Student: The target is a nitrogen fixation protein from Pseudomonadota.

Target sequence: MKIGVTSQNLRTITGHASKARSFLMYEWTAEQAVQSVEPLELSMEMSIHAWDKRGDHPLLALDYLITGPCGKSFINQMKQYGVRVRTTDETDPLLAVQQLVAAVVPWAANPVRGA

Starting nanobody sequence: EVQLVESGGGLVQAGGSLGLSCSASGLTISGYVMGWYRQAPGKQREFVARIKDNGRTNYADTVKGRFTISRDNAKNTVYLQMNSLKPEDTAVYYCSSFNAAGLEYWGQGTLVTVSS

The predicted pose of the binder on its target:
């Protein structure tokens, strides 16, 4: 399970996800739990807002994207790519990732149909 | 060295079907998003279909209901089944792979020609 966190300063969760270029990156597995991996830095042209949609995009490899507040249009756009956006008031990236995993891992072990 | 090699292209009549495959070497497709793009003469390359490692798929609106992407991680291969083919589906079809780290690879393409 691959999780991104919008983070302009690479320390806290930030907003403006469609224009964001910097993301903290995490992987969850049953064997190793949550692991931090190399952060993603996008060029200016590769923010979701600026992306021309003619090629591949690294954010499309995510299962979840955690962000500060964002618009419903961004959430719906990312859902079409199979990326589930979760907004939060939490500022600590690792804590938010651990909370997400706790909420969704039981769902993965006992699949429930729907969103 | 990473290589993606497409096969299965050819000439087919409108309304017909054709299956493409893409074999990977030098990389294990597990952990990668696999996809198909196409480029017709004089046009820009366009997205056709994408399949994530978890099996979730996306399709261009122009191919929904006619094309099916699938993957076999054990064979290190991704497939595109094309049904109800139209002359506007004529293009070179490219296999792609990418991951969240931004690693991206492309095949050299296979030509599909749909006649009359």
């Amino acid at each position: 399970m691959k999780i991104g966190v919008t983070s302009q300063n690479l320390r806290t969760i930030t907003g403006h996800a469609s224009k964001a270029r910097s993301f903290l990156m995490y992987e969850w597995t049953a064997e190793q739990a949550v692991q931090s991996v190399e952060p993603l830095e996008l060029s200016m042209e590769m923010s979701i807002h600026a992306w021309d949609k003619r090629g591949d995009h690294p954010l499309l490899a995510l299962d979840y994207l955690i962000t500060g507040p964002c618009g419903k249009s961004f959430i719906n756009q990312m859902k079409q790519y199979g990326v589930r956006v979760r907004t939060t008031d939490e500022t600590d990236p690792l804590l938010a990732v651990q909370q997400l995993v706790a909420a969704v891992v039981p769902w993965a072990a006992n699949p429930v149909r729907g969103a | 060295e990473v290589q993606l090699v497409e096969s299965g292209g050819g000439l087919v009549q409108a309304g017909g079907s054709l299956g493409l495959s893409c074999s990977a070497s030098g990389l294990t497709i597990s952990g990668y998003v696999m996809g198909w793009y196409r480029q017709a003469p004089g046009k820009q390359r366009e997205f056709v279909a994408r399949i994530k490692d978890n099996g979730r798929t996306n399709y261009a609106d122009t191919v929904k209901g006619r094309f099916t992407i699938s993957r076999d991680n054990a064979k290190n291969t991704v497939y595109l089944q094309m049904n109800s083919l139209k002359p506007e589906d004529t293009a070179v079809y490219y296999c792609s792979s990418f991951n969240a780290a931004g690693l991206e690879y492309w095949g050299q393409g296979t030509l599909v020609t749909v006649s009359s």

Tutor: All structures here are computed models, and the effects on binding are predicted from them rather than measured.

Student: The first round makes A100M in the nanobody's CDR3. What happens?

Tutor: It is predicted to be strongly beneficial, and becomes the working design. Alanine only grazes the target's M25, L40, P58 and A61, whereas methionine rests against target K2, M25 and L62. Its long, flexible, nonpolar side chain probably fills a largely hydrophobic patch that a methyl group can hardly reach.

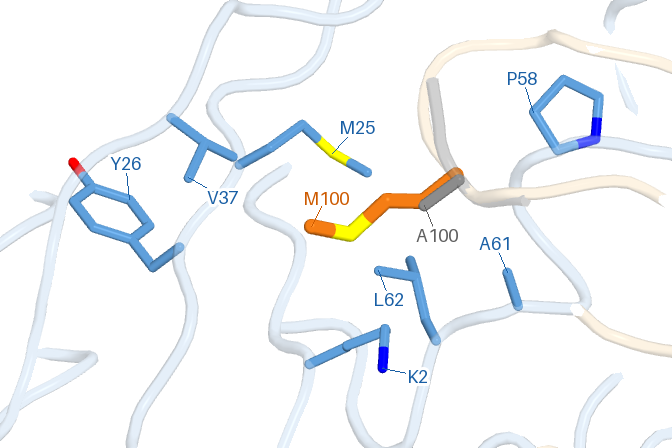
A100M near target K2, M25 and L62, with the old side chain in gray, the new one in orange and target residues in blue. These views use one predicted model apiece and draw its polar contacts as dashes; the text goes by what most predictions agree on, which may be fewer bonds.

Student: What about K52S, in CDR2?

Tutor: That ranks far worse than the working design, so lysine stays. K52 hydrogen-bonds to the target's backbone at L60, L62 and G82 and lies against its A61. The serine variant has no reliable modelled pose, so we can only infer that so short a side chain leaves a gap.

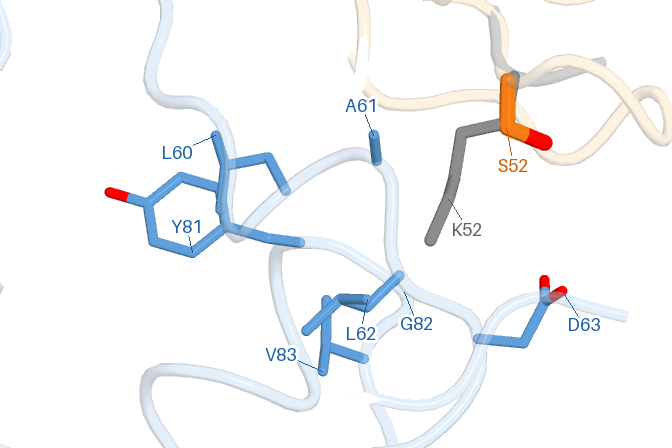
K52S laid onto the earlier design's pose, near target L60, A61, L62 and G82.

Student: And F98W, in CDR3?

Tutor: It is a much poorer predicted binder and is dropped. Phenylalanine sits against the target's D56, H57, L60 and A61. Tryptophan keeps D56 and H57 and picks up P58, but loses L60 and A61. The larger ring may be unable to settle against those nonpolar helix residues.

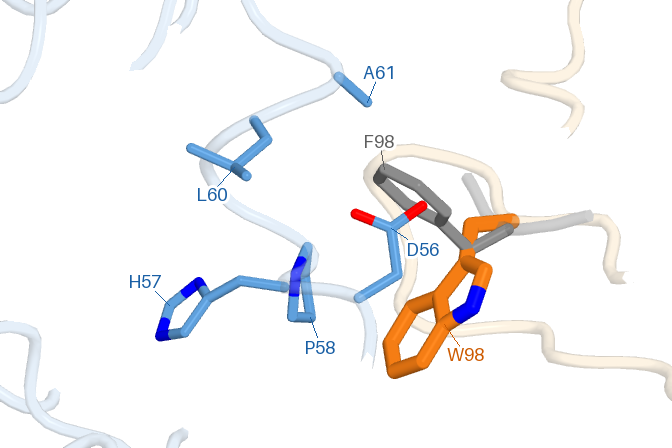
F98W beside target D56, H57, P58, L60 and A61.

Student: How does N99Q, next door, fare?

Tutor: It is predicted to be strongly deleterious, so N99 remains. Asparagine only brushes the target's P58 and A61. Glutamine makes no lasting contact, and the binder's F98 loses touch with target H57. Residue 99 may matter indirectly, by shaping the loop that presents its neighbours.

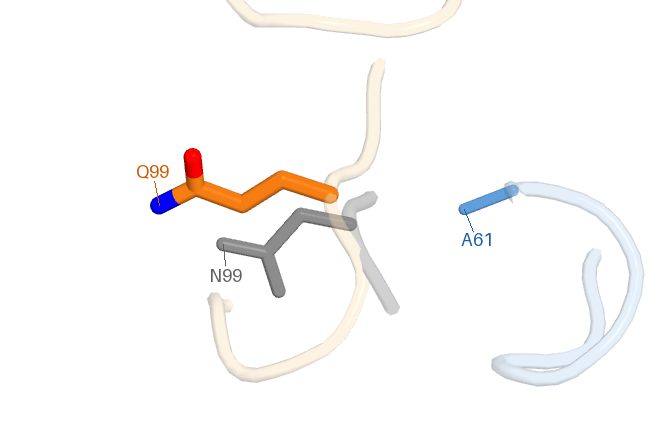
N99Q with target A61.

Student: What does R50Y do in CDR2?

Tutor: It ranks worse and is not kept. Arginine forms a salt bridge with the target's D56, while tyrosine leans on target Y81 and hydrogen-bonds to its backbone. The binder's Q44 and E104 also gain packing against target R54 and D56, respectively, but these gains apparently fail to replace the charge pair.

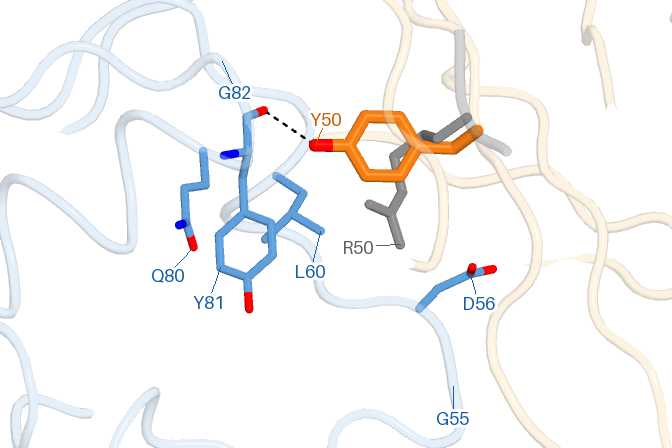
R50Y near target D56 and Y81.

Student: Suppose the mutation is F98Y?

Tutor: The variant is expected to be a much weaker binder, so phenylalanine stays. Like tryptophan, tyrosine meets the target's D56, H57 and P58 while giving up L60 and A61. The binder's Y37 also loses its hydrogen bond to the backbone of target G55. Even an added hydroxyl seems hard to accommodate here.

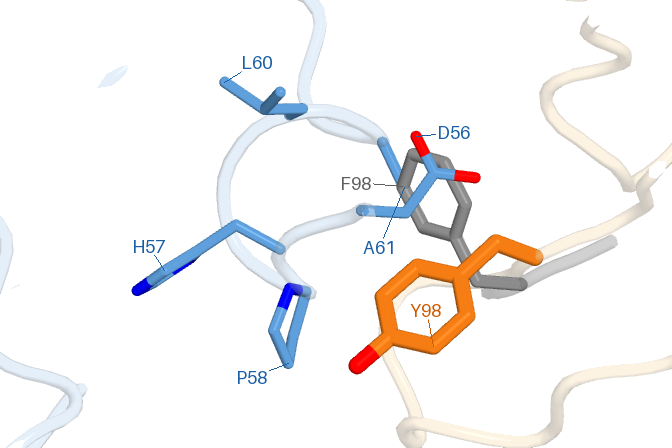
F98Y among target D56, H57, P58, L60 and A61.

Student: What if F98I and M100E come together?

Tutor: The pair ranks far worse and is discarded. No dependable pose emerges to show what replaces F98's contacts with target D56, H57, L60 and A61, or M100's with target K2, M25 and L62. Losing a flat ring could hurt, as could putting a charge against nonpolar residues, but this round cannot separate them.

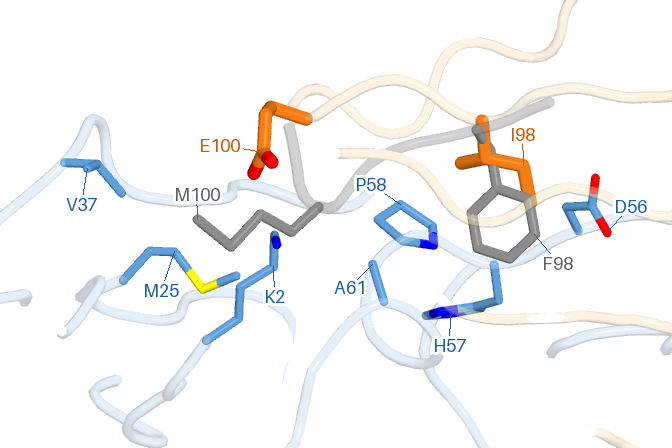
F98I and M100E laid onto the earlier design's pose, near target K2, M25, D56 and H57.

Student: How about S96Y, also in CDR3?

Tutor: It is predicted to be deleterious, and serine is retained. Both side chains hydrogen-bond to the target's D56, and tyrosine also presses against it. However, the binder's Q44 loses its hydrogen bond to target R54, and its F98 comes away from target A61. The added bulk probably disturbs the surrounding fit.

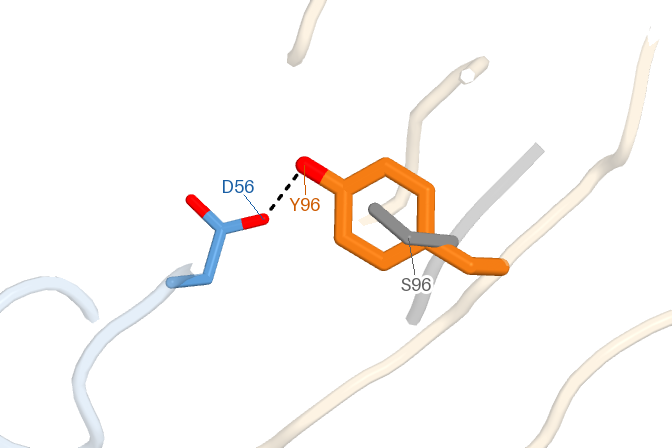
S96Y next to target D56.

Student: What comes of N58L, in CDR2?

Tutor: It is a better predicted binder, so N58L joins A100M in the working design. Asparagine touches the target's Y81 and hydrogen-bonds to its Q80 backbone. Leucine gives up that bond and lies against Y81 and G82, plausibly because a nonpolar side chain suits the aromatic ring. Elsewhere, binder R45 gains a hydrogen bond to the backbone of target R54, and binder W106 meets target G55, though binder K52 loses its bond to target L60.

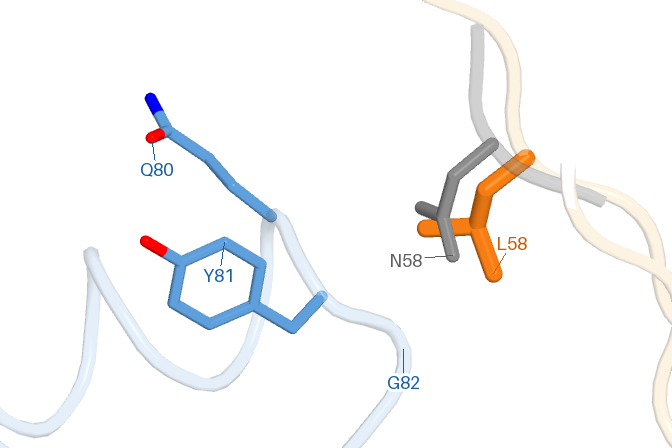
N58L beside target Q80, Y81 and G82.

Student: And K52R combined with M100V?

Tutor: Together they are predicted to be strongly deleterious, and neither is kept. Arginine retains lysine's hydrogen bonds to the target's backbone at L62 and G82 and adds L60 and A61. Valine keeps target M25 but trades K2 for A61. Binder R56 gains a salt bridge with target D63, while binder R45 loses its bond to target R54. Valine's shorter reach may be costly, though neither mutation is isolated. Extra hydrogen bonds do not guarantee a better rank.

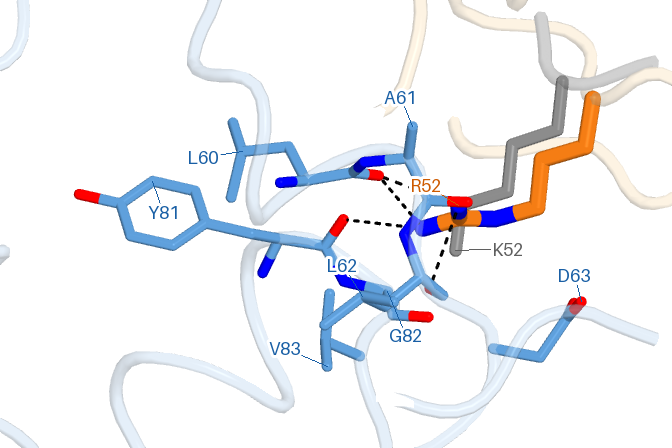
K52R near target L60, A61, L62 and G82.

Student: What about A101R with E104S, both in CDR3?

Tutor: This pair ranks better, and both enter the working design. Residue 101 only skims the target's L40, whether alanine or arginine. E104 holds a negative charge near the target's acidic D56, whereas serine has no persistent contact. Relief of that repulsion is a plausible reason, but a contribution from R101 cannot be excluded.

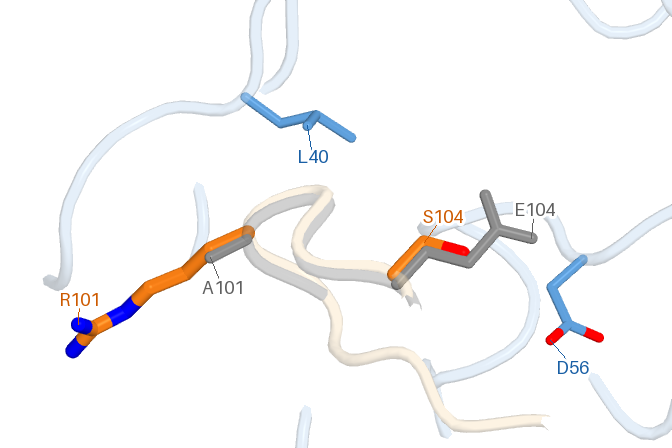
A101R and E104S with target L40 and D56.

Student: How do N54E and F98L fare together?

Tutor: They give a much poorer predicted binder and are set aside. In CDR2, N54 hydrogen-bonds to the target's D63, and glutamate puts a like charge there instead. Leucine keeps target D56, H57, L60 and A61 but misses P58, which F98 now reaches. Target D56 also loses its salt bridge with binder R50 and its backbone bond with binder Y37. New contacts from the binder's K52 and R56 apparently cannot compensate, and either mutation could be responsible.

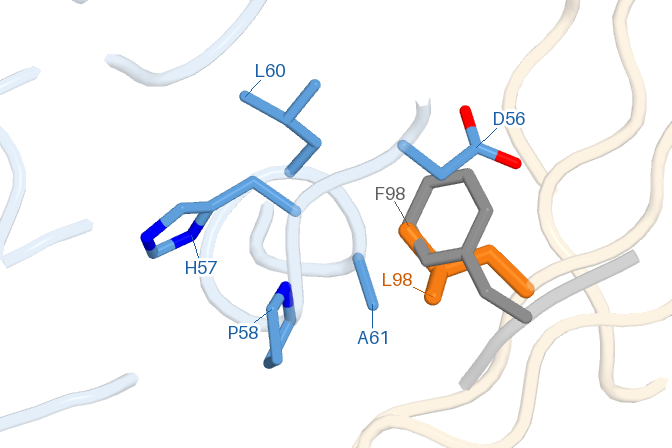
F98L beside target D56, H57, P58, L60 and A61.

Student: What happens with K52F?

Tutor: It is predicted to be neutral, so the working design keeps lysine. Phenylalanine gives up hydrogen bonds to the target's L62 and G82 backbone and a salt bridge with its D63, and only grazes its L60, A61 and Y81. Binder R56 may compensate, since it takes over bonds to D63 and G82. Given serine's result in an earlier design, size may also matter here.

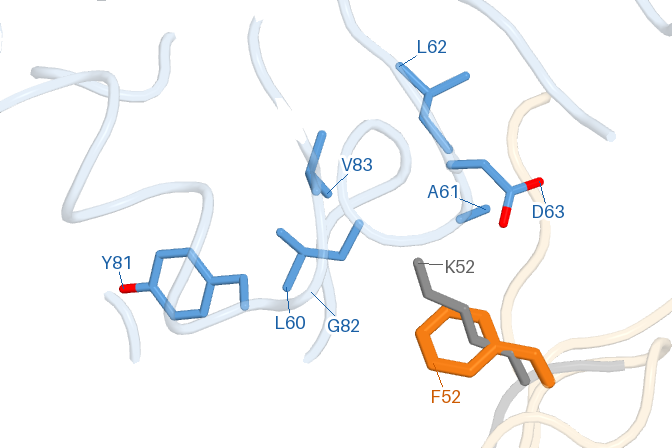
K52F near target L60, A61, D63, Y81 and G82.

Student: And L58V alongside N99E?

Tutor: That variant is expected to be a weaker binder and is dropped. Leucine rests on the target's Y81, while the shorter valine scarcely reaches Q80 and Y81. Residue 99 brushes target P58 and A61 either way, and binder Y37 gains contact with target R54. Looser packing at 58 is one possible cause, but N99Q suggests that replacing the asparagine could also hurt.

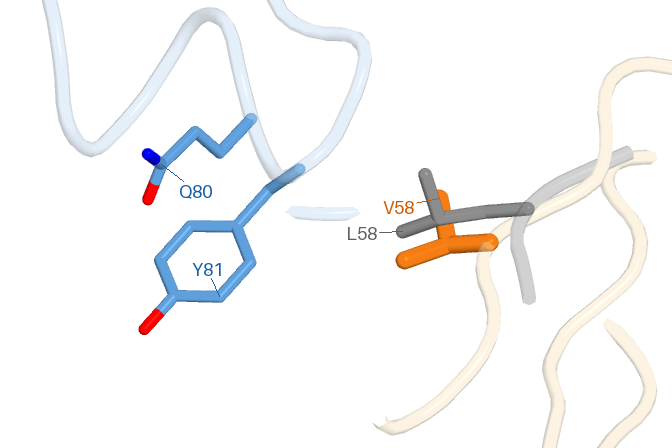
L58V with target Q80 and Y81.

Student: What do V33I in CDR1 and S97T in CDR3 do?

Tutor: They rank far worse, leaving the working design unchanged. Isoleucine sits against the target's A61 as valine does, and threonine, like serine, hardly meets target D56. The contacts don't explain this result.

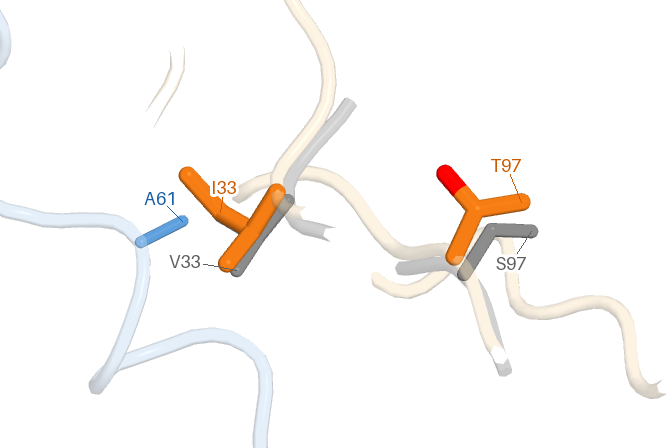
V33I and S97T with target A61.

Student: How about D53R in CDR2, paired with S97F?

Tutor: The combination is predicted to be strongly deleterious and is rejected. D53 forms a salt bridge with the target's K2, and S97 lightly touches target D56. The variant cannot be placed with confidence, so repulsion between arginine and K2, or crowding by phenylalanine, remains conjecture.

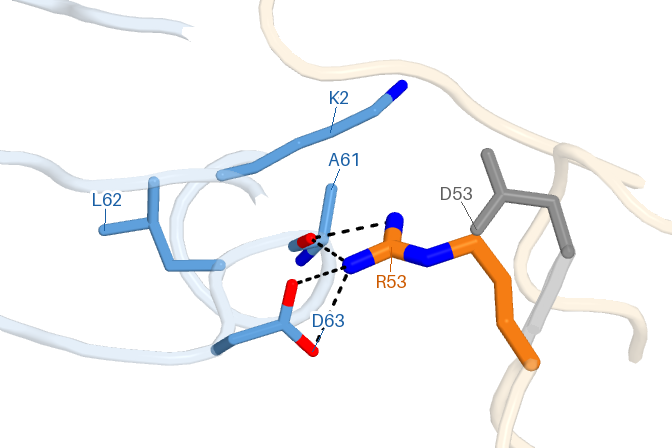
D53R laid onto the earlier design's pose, near target K2, L62 and D63.

Student: What does N99K do?

Tutor: It ranks worse, so asparagine stays. Lysine loses the faint contacts with target P58 and A61. The binder's R56, L58 and M100 gain contacts with target D63, G82 and L40, respectively, but its F98 parts from target P58 and its M100 from target K2. Again, N99 may help position its neighbours.

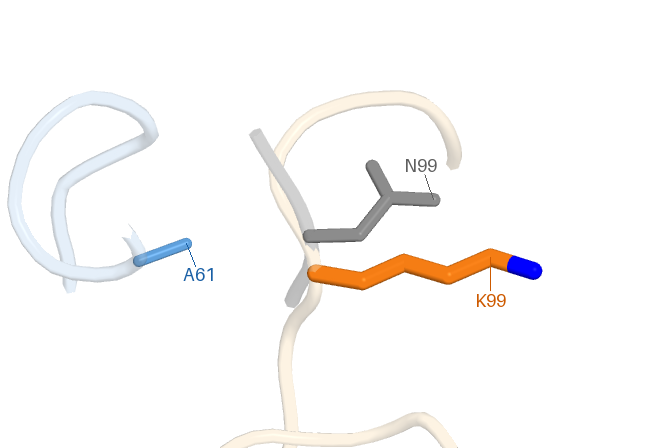
N99K with target A61.

Student: And D53T together with M100A?

Tutor: This is a poorer predicted binder, and neither mutation carries forward. Threonine only grazes the target's K2, where aspartate makes a salt bridge. Alanine exchanges methionine's packing against target K2, M25, E27 and L62 for glancing contacts. The binder's K52 and R56 gain bonds to the target's backbone, apparently to little avail. The result agrees with the first round, although D53T may share the cost.

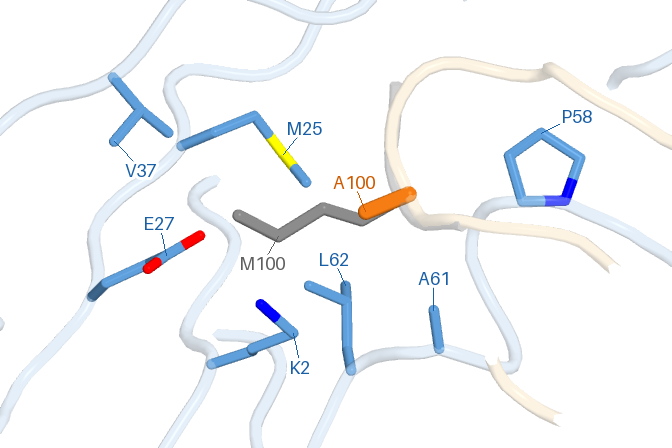
M100A near target K2, M25, E27 and L62.

Student: Which design is best overall?

Tutor: The one carrying A100M, N58L, A101R and E104S. It ranks far better than the start, and its interface is modelled with confidence.

Final sequence: EVQLVESGGGLVQAGGSLGLSCSASGLTISGYVMGWYRQAPGKQREFVARIKDNGRTLYADTVKGRFTISRDNAKNTVYLQMNSLKPEDTAVYYCSSFNMRGLSYWGQGTLVTVSS

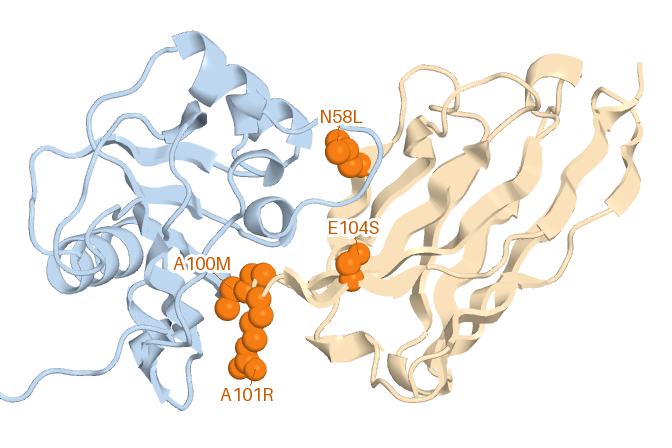
The final complex, with the target in pale blue, the binder in pale orange and side chains that differ from the start as orange spheres.

Student: So what does this target want from a binder?

Tutor: The predictions favor well-fitted nonpolar side chains: phenylalanine at 98 against the target's D56, H57, P58, L60 and A61, methionine at 100 reaching its K2, M25 and L62, and leucine at 58 on its Y81.

Around these, they favor complementary polar groups. Target D56 takes a salt bridge from binder R50 and hydrogen bonds from binder Y37 and S96. Target D63 pairs with binder K52 and N54, and target K2 with binder D53. Position 52 tolerates phenylalanine, and 99 does best as asparagine despite making little contact.

They disfavor larger rings at 98, tyrosine at 50 or 96, serine at 52 and a short side chain at 100. Acidic residues facing the target's D56 or D63 also look worth avoiding, though that evidence comes only from paired mutations.